# Mutating a nanobody against ribosomal protein uS3

The target was small ribosomal subunit protein uS3 from *Encephalitozoon cuniculi*.

Target sequence: MSSDQVLERFMKNGLMNAELKEFFEKALVNEGFSTMELRMQETPIKIILKVAKPHEAIGEKKFRLRQFQHLAAQRLEVPDESVEIVVEKVHEKGLCALIQANFIREKILGGVQYRRAVNMALKTARHAKAQGCQIIVSGKLKGQRAKSVKFQDGVLIHSGDAVKDYINTGYATVETKQGVIGIQVRIMLPYDPEGVLGPNYPLPDRITILEPSEIQ

Starting nanobody, numbered sequentially along the chain: QVQLQESGGGLVQPGGSLRLSCAASGFTFSDYDMSWVRQAPGEGREWVSDILFDGDLEFYADSVKGRFTIARDNVKNTLYLLMDSLKSDDTAVYYCAREREELGNTFGEYDHWGQGTQVTVSS

Computed backbone of the complex, before any changes:
Amino acid sequence: MSSDQVLERFMKNGLMNAELKEFFEKALVNEGFSTMELRMQETPIKIILKVAKPHEAIGEKKFRLRQFQHLAAQRLEVPDESVEIVVEKVHEKGLCALIQANFIREKILGGVQYRRAVNMALKTARHAKAQGCQIIVSGKLKGQRAKSVKFQDGVLIHSGDAVKDYINTGYATVETKQGVIGIQVRIMLPYDPEGVLGPNYPLPDRITILEPSEIQ
Amino acid sequence: QVQLQESGGGLVQPGGSLRLSCAASGFTFSDYDMSWVRQAPGEGREWVSDILFDGDLEFYADSVKGRFTIARDNVKNTLYLLMDSLKSDDTAVYYCAREREELGNTFGEYDHWGQGTQVTVSS
Repeated sequence: MSSDQVLERFMKNGLMNAELKEFFEKALVNEGFSTMELRMQETPIKIILKVAKPHEAIGEKKFRLRQFQHLAAQRLEVPDESVEIVVEKVHEKGLCALIQANFIREKILGGVQYRRAVNMALKTARHAKAQGCQIIVSGKLKGQRAKSVKFQDGVLIHSGDAVKDYINTGYATVETKQGVIGIQVRIMLPYDPEGVLGPNYPLPDRITILEPSEIQ
Repeated sequence: QVQLQESGGGLVQPGGSLRLSCAASGFTFSDYDMSWVRQAPGEGREWVSDILFDGDLEFYADSVKGRFTIARDNVKNTLYLLMDSLKSDDTAVYYCAREREELGNTFGEYDHWGQGTQVTVSS
């Protein structure tokens, strides 16, 4: 199957992108999975994985990386050599909502009160220079009745196109003796002219996305 | 009675090192996040570093990142600040501060402070 055929199928099936992201999110939970970016326009197709512990994600002699390459190629219905997986390190864990959600999960499993675990994550986001952080915890928190509690530090935008670029969202669940607790973390990223920690105008490493119209 | 006693300050040359200690008593030390805050002459207080109650995470101001190390010993009830590569800009009174335990949307508030220890970096 050619790379052009894969690109057309993937452009027509956003579900495939979501399925790959969900797979890596589960497979790399212990390595601190943050995000996946799928670049179908490149040859070979690039899957960029941002994780906290890239060495562990790659594995000895790149064994895990080759396993991931094979599995991704099977899902995309292309030869293995048509897919390249790039593993990048997360620069600031405090700006990654999924890492923070899993941090809260681990603290609750370790016996820390949920309010304290949430405050630790809020502090982490604040020290990472997030513009704001919202954390919602749901479930049977103090009794038999399920409830939802919202914690917020700073400012978050709620609507508009900027939400797509500025709001990082992550989810986790934890099973306790009292039931299942759900965790949602939303982090408003800082404006970063260099584009390392958050969006910029012009955009960070994506300035070329704005320039391709000039090149055509 | 909650008490925080800093020690280890002094005069040091640029590029030198110091280790500050803060002895805590009168409370369960391992229940509280702890901070170092400094105040240069004529300036407001500047946050330097935090460490979580269990020592799992440490945070640093940009001005000291890579040069200072915060640590705690929950057995000895002692907070530490190891300061390396000191600069004249680091001259200040350094305070040990206890973060308020009240949970919820409030954090970064300090309910008890030590008396401070003077650190002077002279060229």

All structures and effects on binding described here were predicted by computation, not measured in a laboratory.

## p.Glu101Gln

The predicted effect of p.Glu101Gln, in the binder's CDR3 loop, was positive, and this variant became the working design. Both the acid and its neutral amide only grazed target Arg116, while binder Gly104 lost a backbone hydrogen bond to target Asn119. These contacts did not explain the gain.

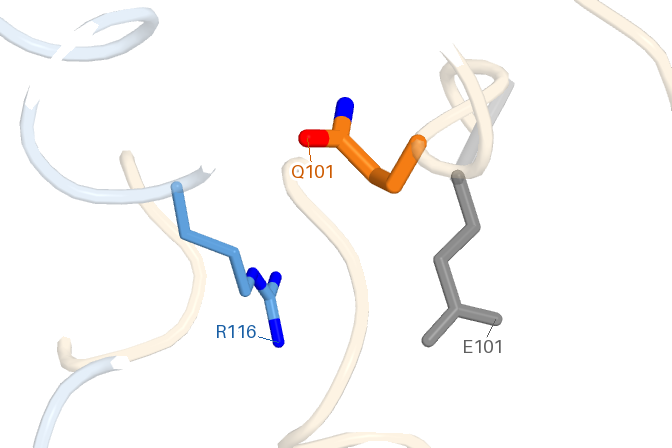
The p.Glu101Gln site beside target Arg116, with the old side chain gray, the new one orange and the target blue. In every panel, a dashed line is a polar contact in that particular model; only those that persist from model to model count as bonds in the text.

## p.Asp56Gln and p.Phe59Ser

Together, the CDR2 mutations p.Asp56Gln and p.Phe59Ser were expected to hurt and were dropped. Asp56 had formed a salt bridge with target Lys107, and Phe59 had rested against target Lys123, Thr124 and His127. The variant could not be placed reliably, perhaps for want of the charge, the ring or both.

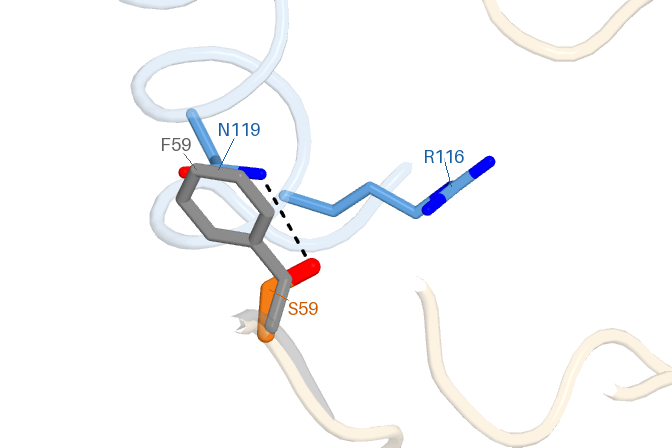
The p.Phe59Ser site with target Arg116 and Asn119, the old binder superimposed on the new pose.

## p.Asp33Tyr and p.Glu102Asp

The modelled interface deteriorated with p.Asp33Tyr in CDR1 and p.Glu102Asp in CDR3, so neither was kept. Asp33 had paired with target Lys123, whereas Glu102 had no stable partner. Losing that salt bridge was a plausible cause, but the new pose was uncertain and neither mutation was tested alone.

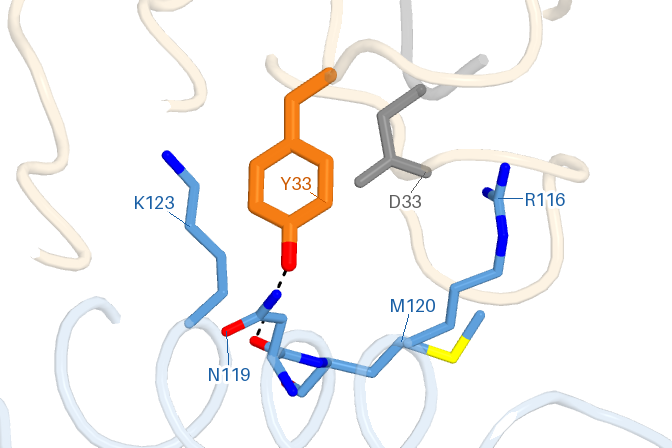
The p.Asp33Tyr site with target Arg116, Asn119, Met120 and Lys123.

## p.Asp54Glu and p.Asp56Glu

Lengthening two CDR2 acids through p.Asp54Glu and p.Asp56Glu had a negative predicted effect, and the working design stood. Both aspartates had formed salt bridges with target Lys107. The glutamates preserved the charge yet yielded no dependable pose, suggesting that side-chain length also mattered.

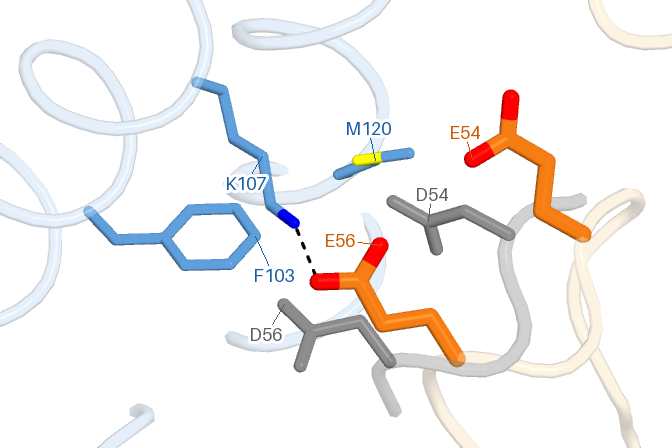
Mutations p.Asp54Glu and p.Asp56Glu with target Phe103, Lys107 and Met120.

## p.Leu57Thr and p.Leu103Phe

With p.Leu57Thr in CDR2 and p.Leu103Phe in CDR3, the modelled interface improved, and both entered the working design. Leu57 had packed against target Phe103; the smaller threonine merely brushed that residue and Met120. At binder position 103, a light contact shifted from target Asn119 to Arg115.

Binder Asp54 gained packing against target Met120, while binder Asp50 and Asp56 lost salt bridges to target Lys123 and Lys107, respectively. This mixed exchange offered no clear explanation.

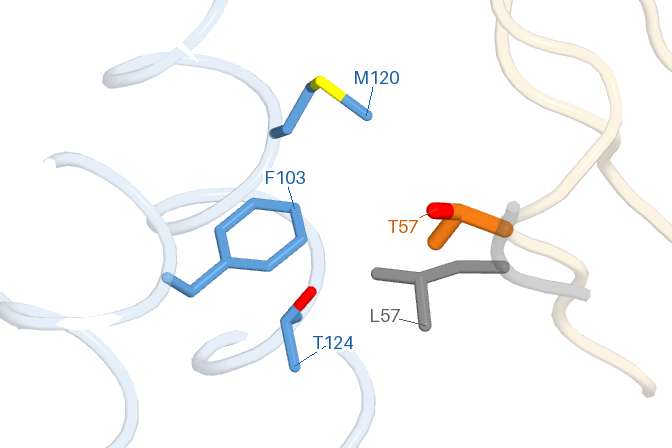
The p.Leu57Thr site with target Phe103, Met120 and Thr124.

## p.Thr57Trp and p.Asn105Gln

Combining p.Thr57Trp in CDR2 with p.Asn105Gln in CDR3 was expected to hurt greatly, and both were discarded. Thr57 had lightly touched target Phe103 and Met120, as Asn105 had target Leu122 and Gln152. Tryptophan may have been too bulky, though no trustworthy pose emerged to check this.

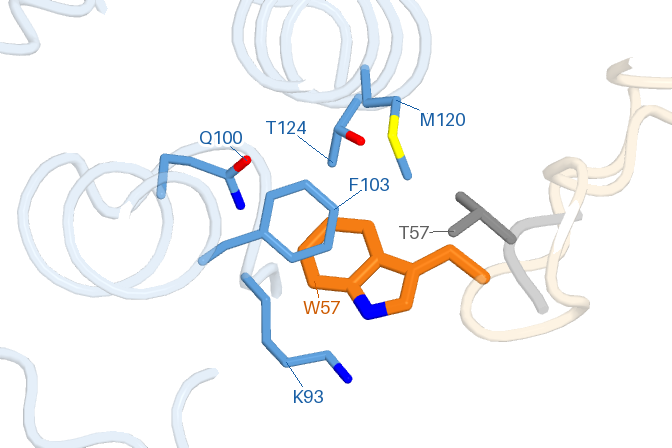
The p.Thr57Trp site with target Lys93, Gln100, Phe103, Met120 and Thr124.

## p.Tyr32Leu and p.Gly104Asp

For p.Tyr32Leu in CDR1 with p.Gly104Asp in CDR3, the predicted effect was negative, and neither was retained. The positions kept their marginal contacts with target Arg116 and Asn119, respectively. Other contacts appeared, including a salt bridge from binder Asp62 to target Lys129, leaving the decline unexplained.

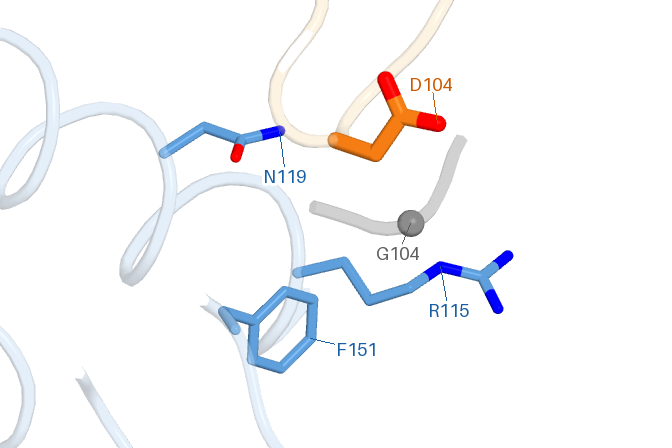
The p.Gly104Asp site with target Arg115, Asn119 and Phe151.

## p.Phe53Trp

The CDR2 mutation p.Phe53Trp had an essentially neutral predicted effect and was not adopted. Either ring lay against target Val112, Arg116 and Met120, although contacts shifted elsewhere. This patch apparently accommodated a larger aromatic group without rewarding it.

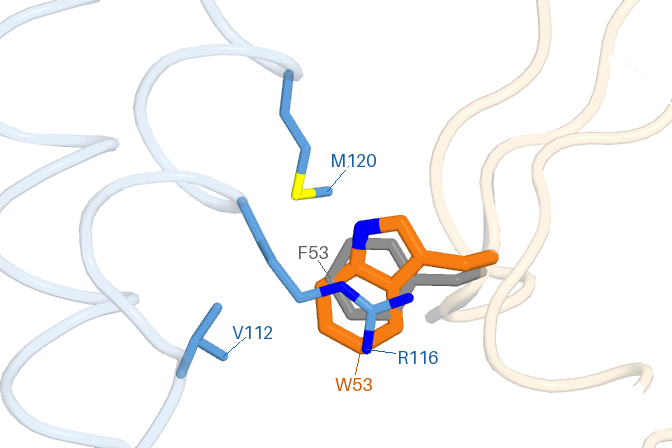
The p.Phe53Trp site with target Val112, Arg116 and Met120.

## p.Phe59Ala

The modelled interface deteriorated sharply with p.Phe59Ala in CDR2, so phenylalanine stayed. Its ring had covered target Lys123, Thr124 and His127, and with only a methyl group there the binder found no convincing placement. This single mutation suggested that the ring anchored the binder against the target helix.

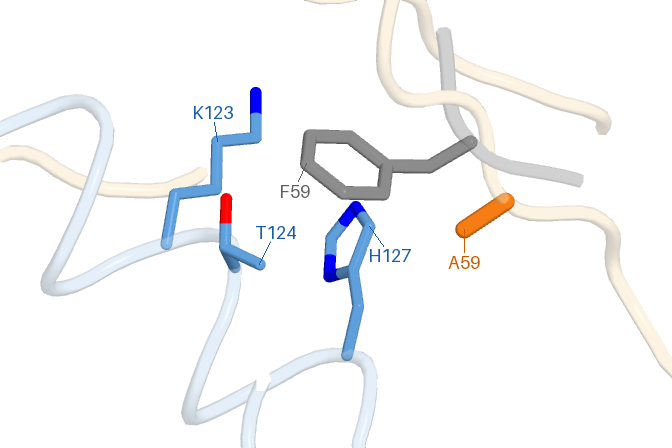
The p.Phe59Ala site with target Lys123, Thr124 and His127.

## p.Glu102Thr and p.Asn105Arg

The CDR3 pair p.Glu102Thr and p.Asn105Arg was expected to help and joined the working design. Glu102 had skimmed target Asn119, and Asn105 target Leu122 and Gln152. Neither replacement touched the target consistently, so direct contacts could not account for the benefit.

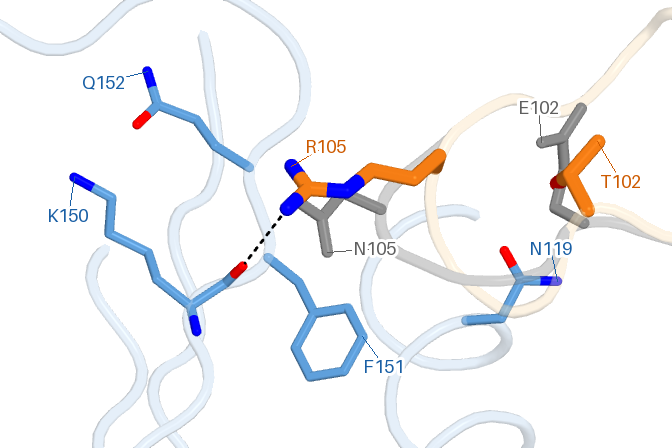
Mutations p.Glu102Thr and p.Asn105Arg with target Asn119, Lys150, Phe151 and Gln152.

## p.Asp31Val

In CDR1, p.Asp31Val was expected to make little difference and was left out. The hydrogen bond to target Arg116 survived. Because it came from the binder's backbone, it probably did not require an acidic side chain.

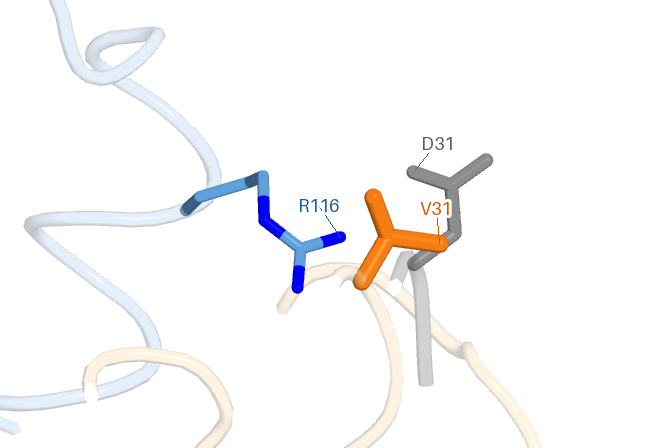
The p.Asp31Val site with target Arg116.

## p.Thr57Met and p.Glu99Tyr

Pairing p.Thr57Met in CDR2 with p.Glu99Tyr in CDR3 had a strongly negative predicted effect, and the variant was rejected. Thr57 had only grazed target Met120, but Glu99 had formed a salt bridge with target Lys123, which neutral tyrosine could not replace. That loss was a likely contributor, although the pose was unreliable and methionine could also have mattered.

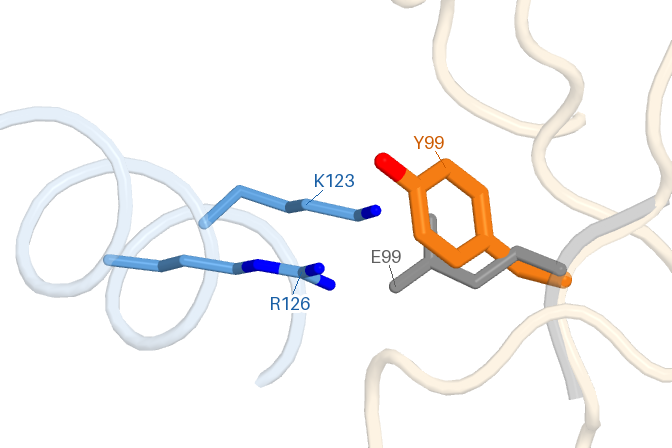
The p.Glu99Tyr site with target Lys123 and Arg126, the old binder superimposed on the new pose.

## p.Glu58Thr

With p.Glu58Thr in CDR2, the modelled interface improved slightly, and the mutation was carried forward. Neither residue held a lasting target contact, but binder Asp50 gained a hydrogen bond to target His127. The benefit may have been indirect, though the same bond had appeared with p.Asp31Val without a gain.

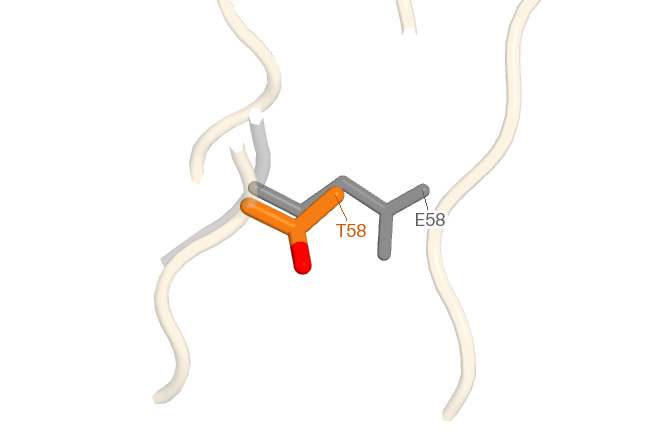
The p.Glu58Thr site, with no target residue near enough to draw.

## p.Tyr32Trp and p.Phe59Asn

The variant carrying p.Tyr32Trp in CDR1 and p.Phe59Asn in CDR2 was expected to hurt binding severely and was set aside. Position 32 lost its faint contact with target Arg116. Asn59 still met target His127 but no longer Lys123 or Thr124. The result echoed p.Phe59Ala, although tryptophan's share could not be separated.

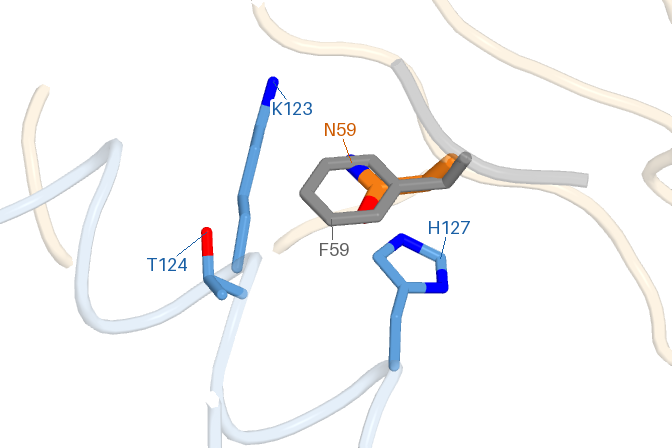
The p.Phe59Asn site with target Lys123, Thr124 and His127.

## p.Glu99Asp

The predicted effect of p.Glu99Asp in CDR3 was negative, and glutamate remained. Aspartate preserved the salt bridge to target Lys123, but binder Phe103 lost its packing against target Arg116. Reaching the lysine with a shorter acid may have shifted the loop.

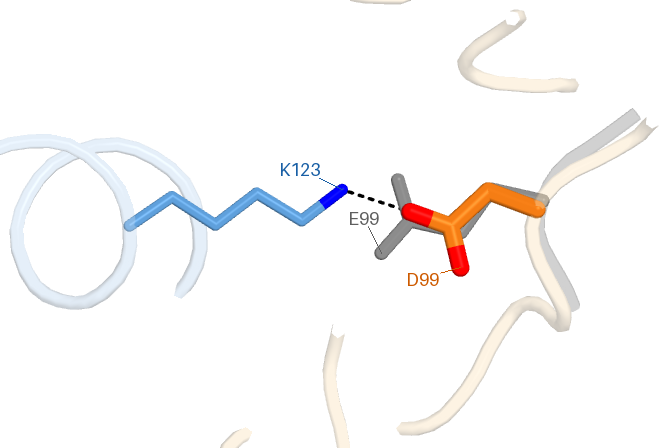
The p.Glu99Asp site with target Lys123.

## p.Glu99Asp and p.Phe107Tyr

When p.Glu99Asp accompanied p.Phe107Tyr in CDR3, the modelled interface deteriorated, and neither was kept. Asp99 again paired with target Lys123. Phe107 had nestled against target Leu122, Lys123, Arg126 and Asp153; tyrosine lost the Asp153 contact but hydrogen-bonded to the backbone of Leu122 and Lys123. The new bonds apparently did not offset the losses, which again included binder Phe103 against target Arg116.

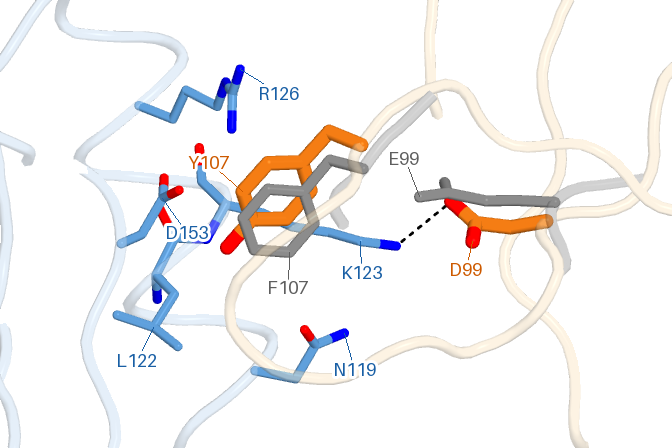
Mutations p.Glu99Asp and p.Phe107Tyr with target Leu122, Lys123, Arg126 and Asp153.

## p.Phe107His

The CDR3 mutation p.Phe107His was expected to hurt and was not retained. Histidine packed against and hydrogen-bonded to target Arg126 but gave up Leu122, Lys123 and Asp153. Binder Thr106 took over some of that packing, yet the site seemed to prefer the larger, nonpolar ring.

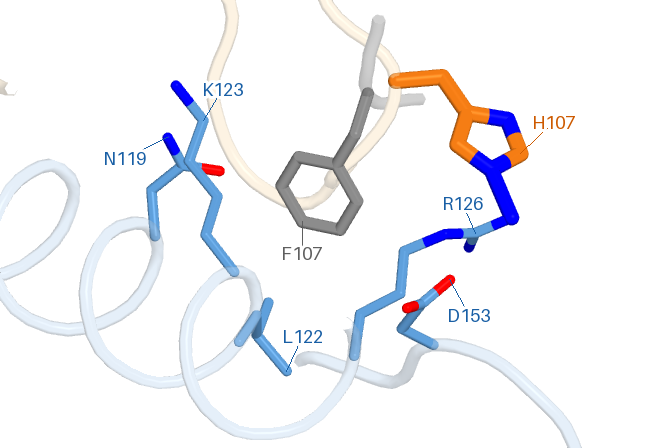
The p.Phe107His site with target Leu122, Lys123, Arg126 and Asp153.

## p.Phe107Tyr

On its own, p.Phe107Tyr had a negative predicted effect, leaving the working design unchanged. Of phenylalanine's four target partners, tyrosine kept only Arg126, and binder Asp50 lost its hydrogen bond to target His127. The added hydroxyl may have been difficult to accommodate without disturbing the ring's fit.

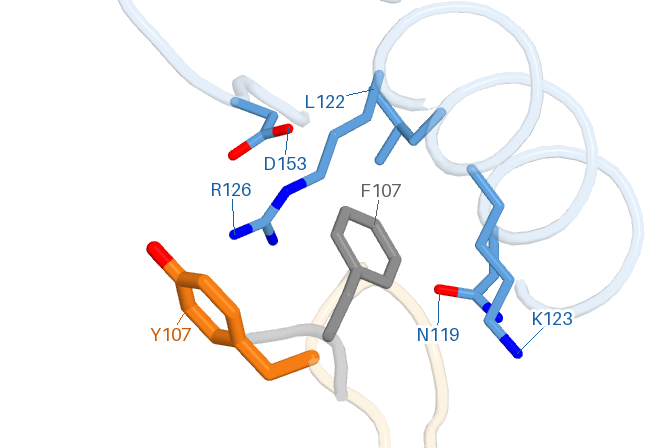
The p.Phe107Tyr site with target Leu122, Lys123, Arg126 and Asp153.

## p.Thr57Ala and p.Phe107Tyr

With p.Thr57Ala in CDR2 alongside p.Phe107Tyr, the modelled interface deteriorated greatly, and both were dropped. Thr57 had brushed target Phe103, Met120 and Thr124, and the new pose was too uncertain to interpret. The decline exceeded that from tyrosine alone, suggesting that threonine contributed despite its light contacts, at least in this background.

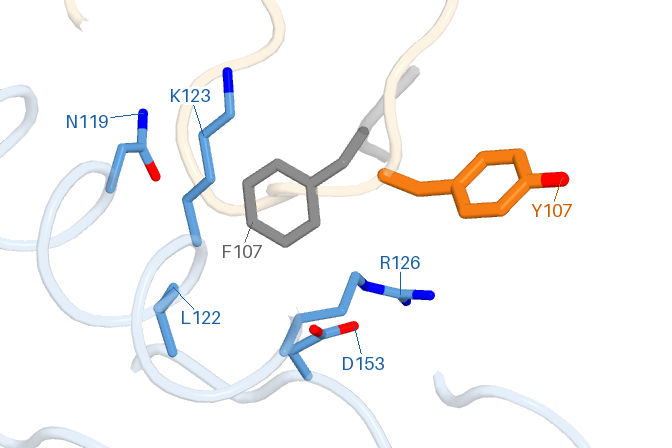
The p.Phe107Tyr site in the double variant, with target Leu122, Lys123, Arg126 and Asp153.

## The resulting design

The best design overall carried p.Leu57Thr, p.Glu58Thr, p.Glu101Gln, p.Glu102Thr, p.Leu103Phe and p.Asn105Arg. Its modelled interface was greatly improved over the start and was predicted with moderate confidence.

Final sequence: QVQLQESGGGLVQPGGSLRLSCAASGFTFSDYDMSWVRQAPGEGREWVSDILFDGDTTFYADSVKGRFTIARDNVKNTLYLLMDSLKSDDTAVYYCARERQTFGRTFGEYDHWGQGTQVTVSS

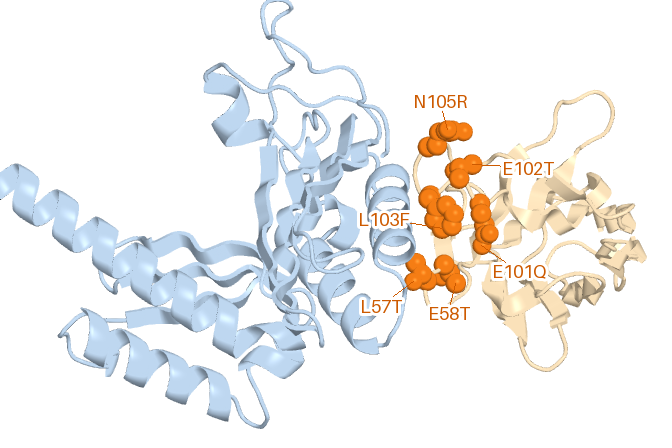
The whole final complex, with the target pale blue, the binder pale orange and the side chains that differ from the start as orange spheres.

## What this target wants from a binder

The predictions favored aromatic rings laid against the target's helical surface. Binder Phe59 covered target Lys123, Thr124 and His127, while binder Phe107 met target Leu122, Lys123, Arg126 and Asp153. Binder position 53 accepted phenylalanine or tryptophan against target Val112, Arg116 and Met120.

Around these rings, the favored design set acids against lysines: binder Asp33 and Glu99 with target Lys123, and binder Asp54 with target Lys107. Glutamate was preferred to aspartate at position 99, whereas the evidence for Asp33 and Asp54 came only from paired mutations.

The predicted gains arose mostly at positions with little direct contact, and three of the four adopted variants removed a glutamate that had no salt bridge to the target. The predictions therefore favored adjusting the periphery while preserving the central rings and charge pairs. They argued against small or polar residues at binder position 59, histidine or tyrosine at 107 and, more tentatively, removing or resizing the acids that met the target's lysines.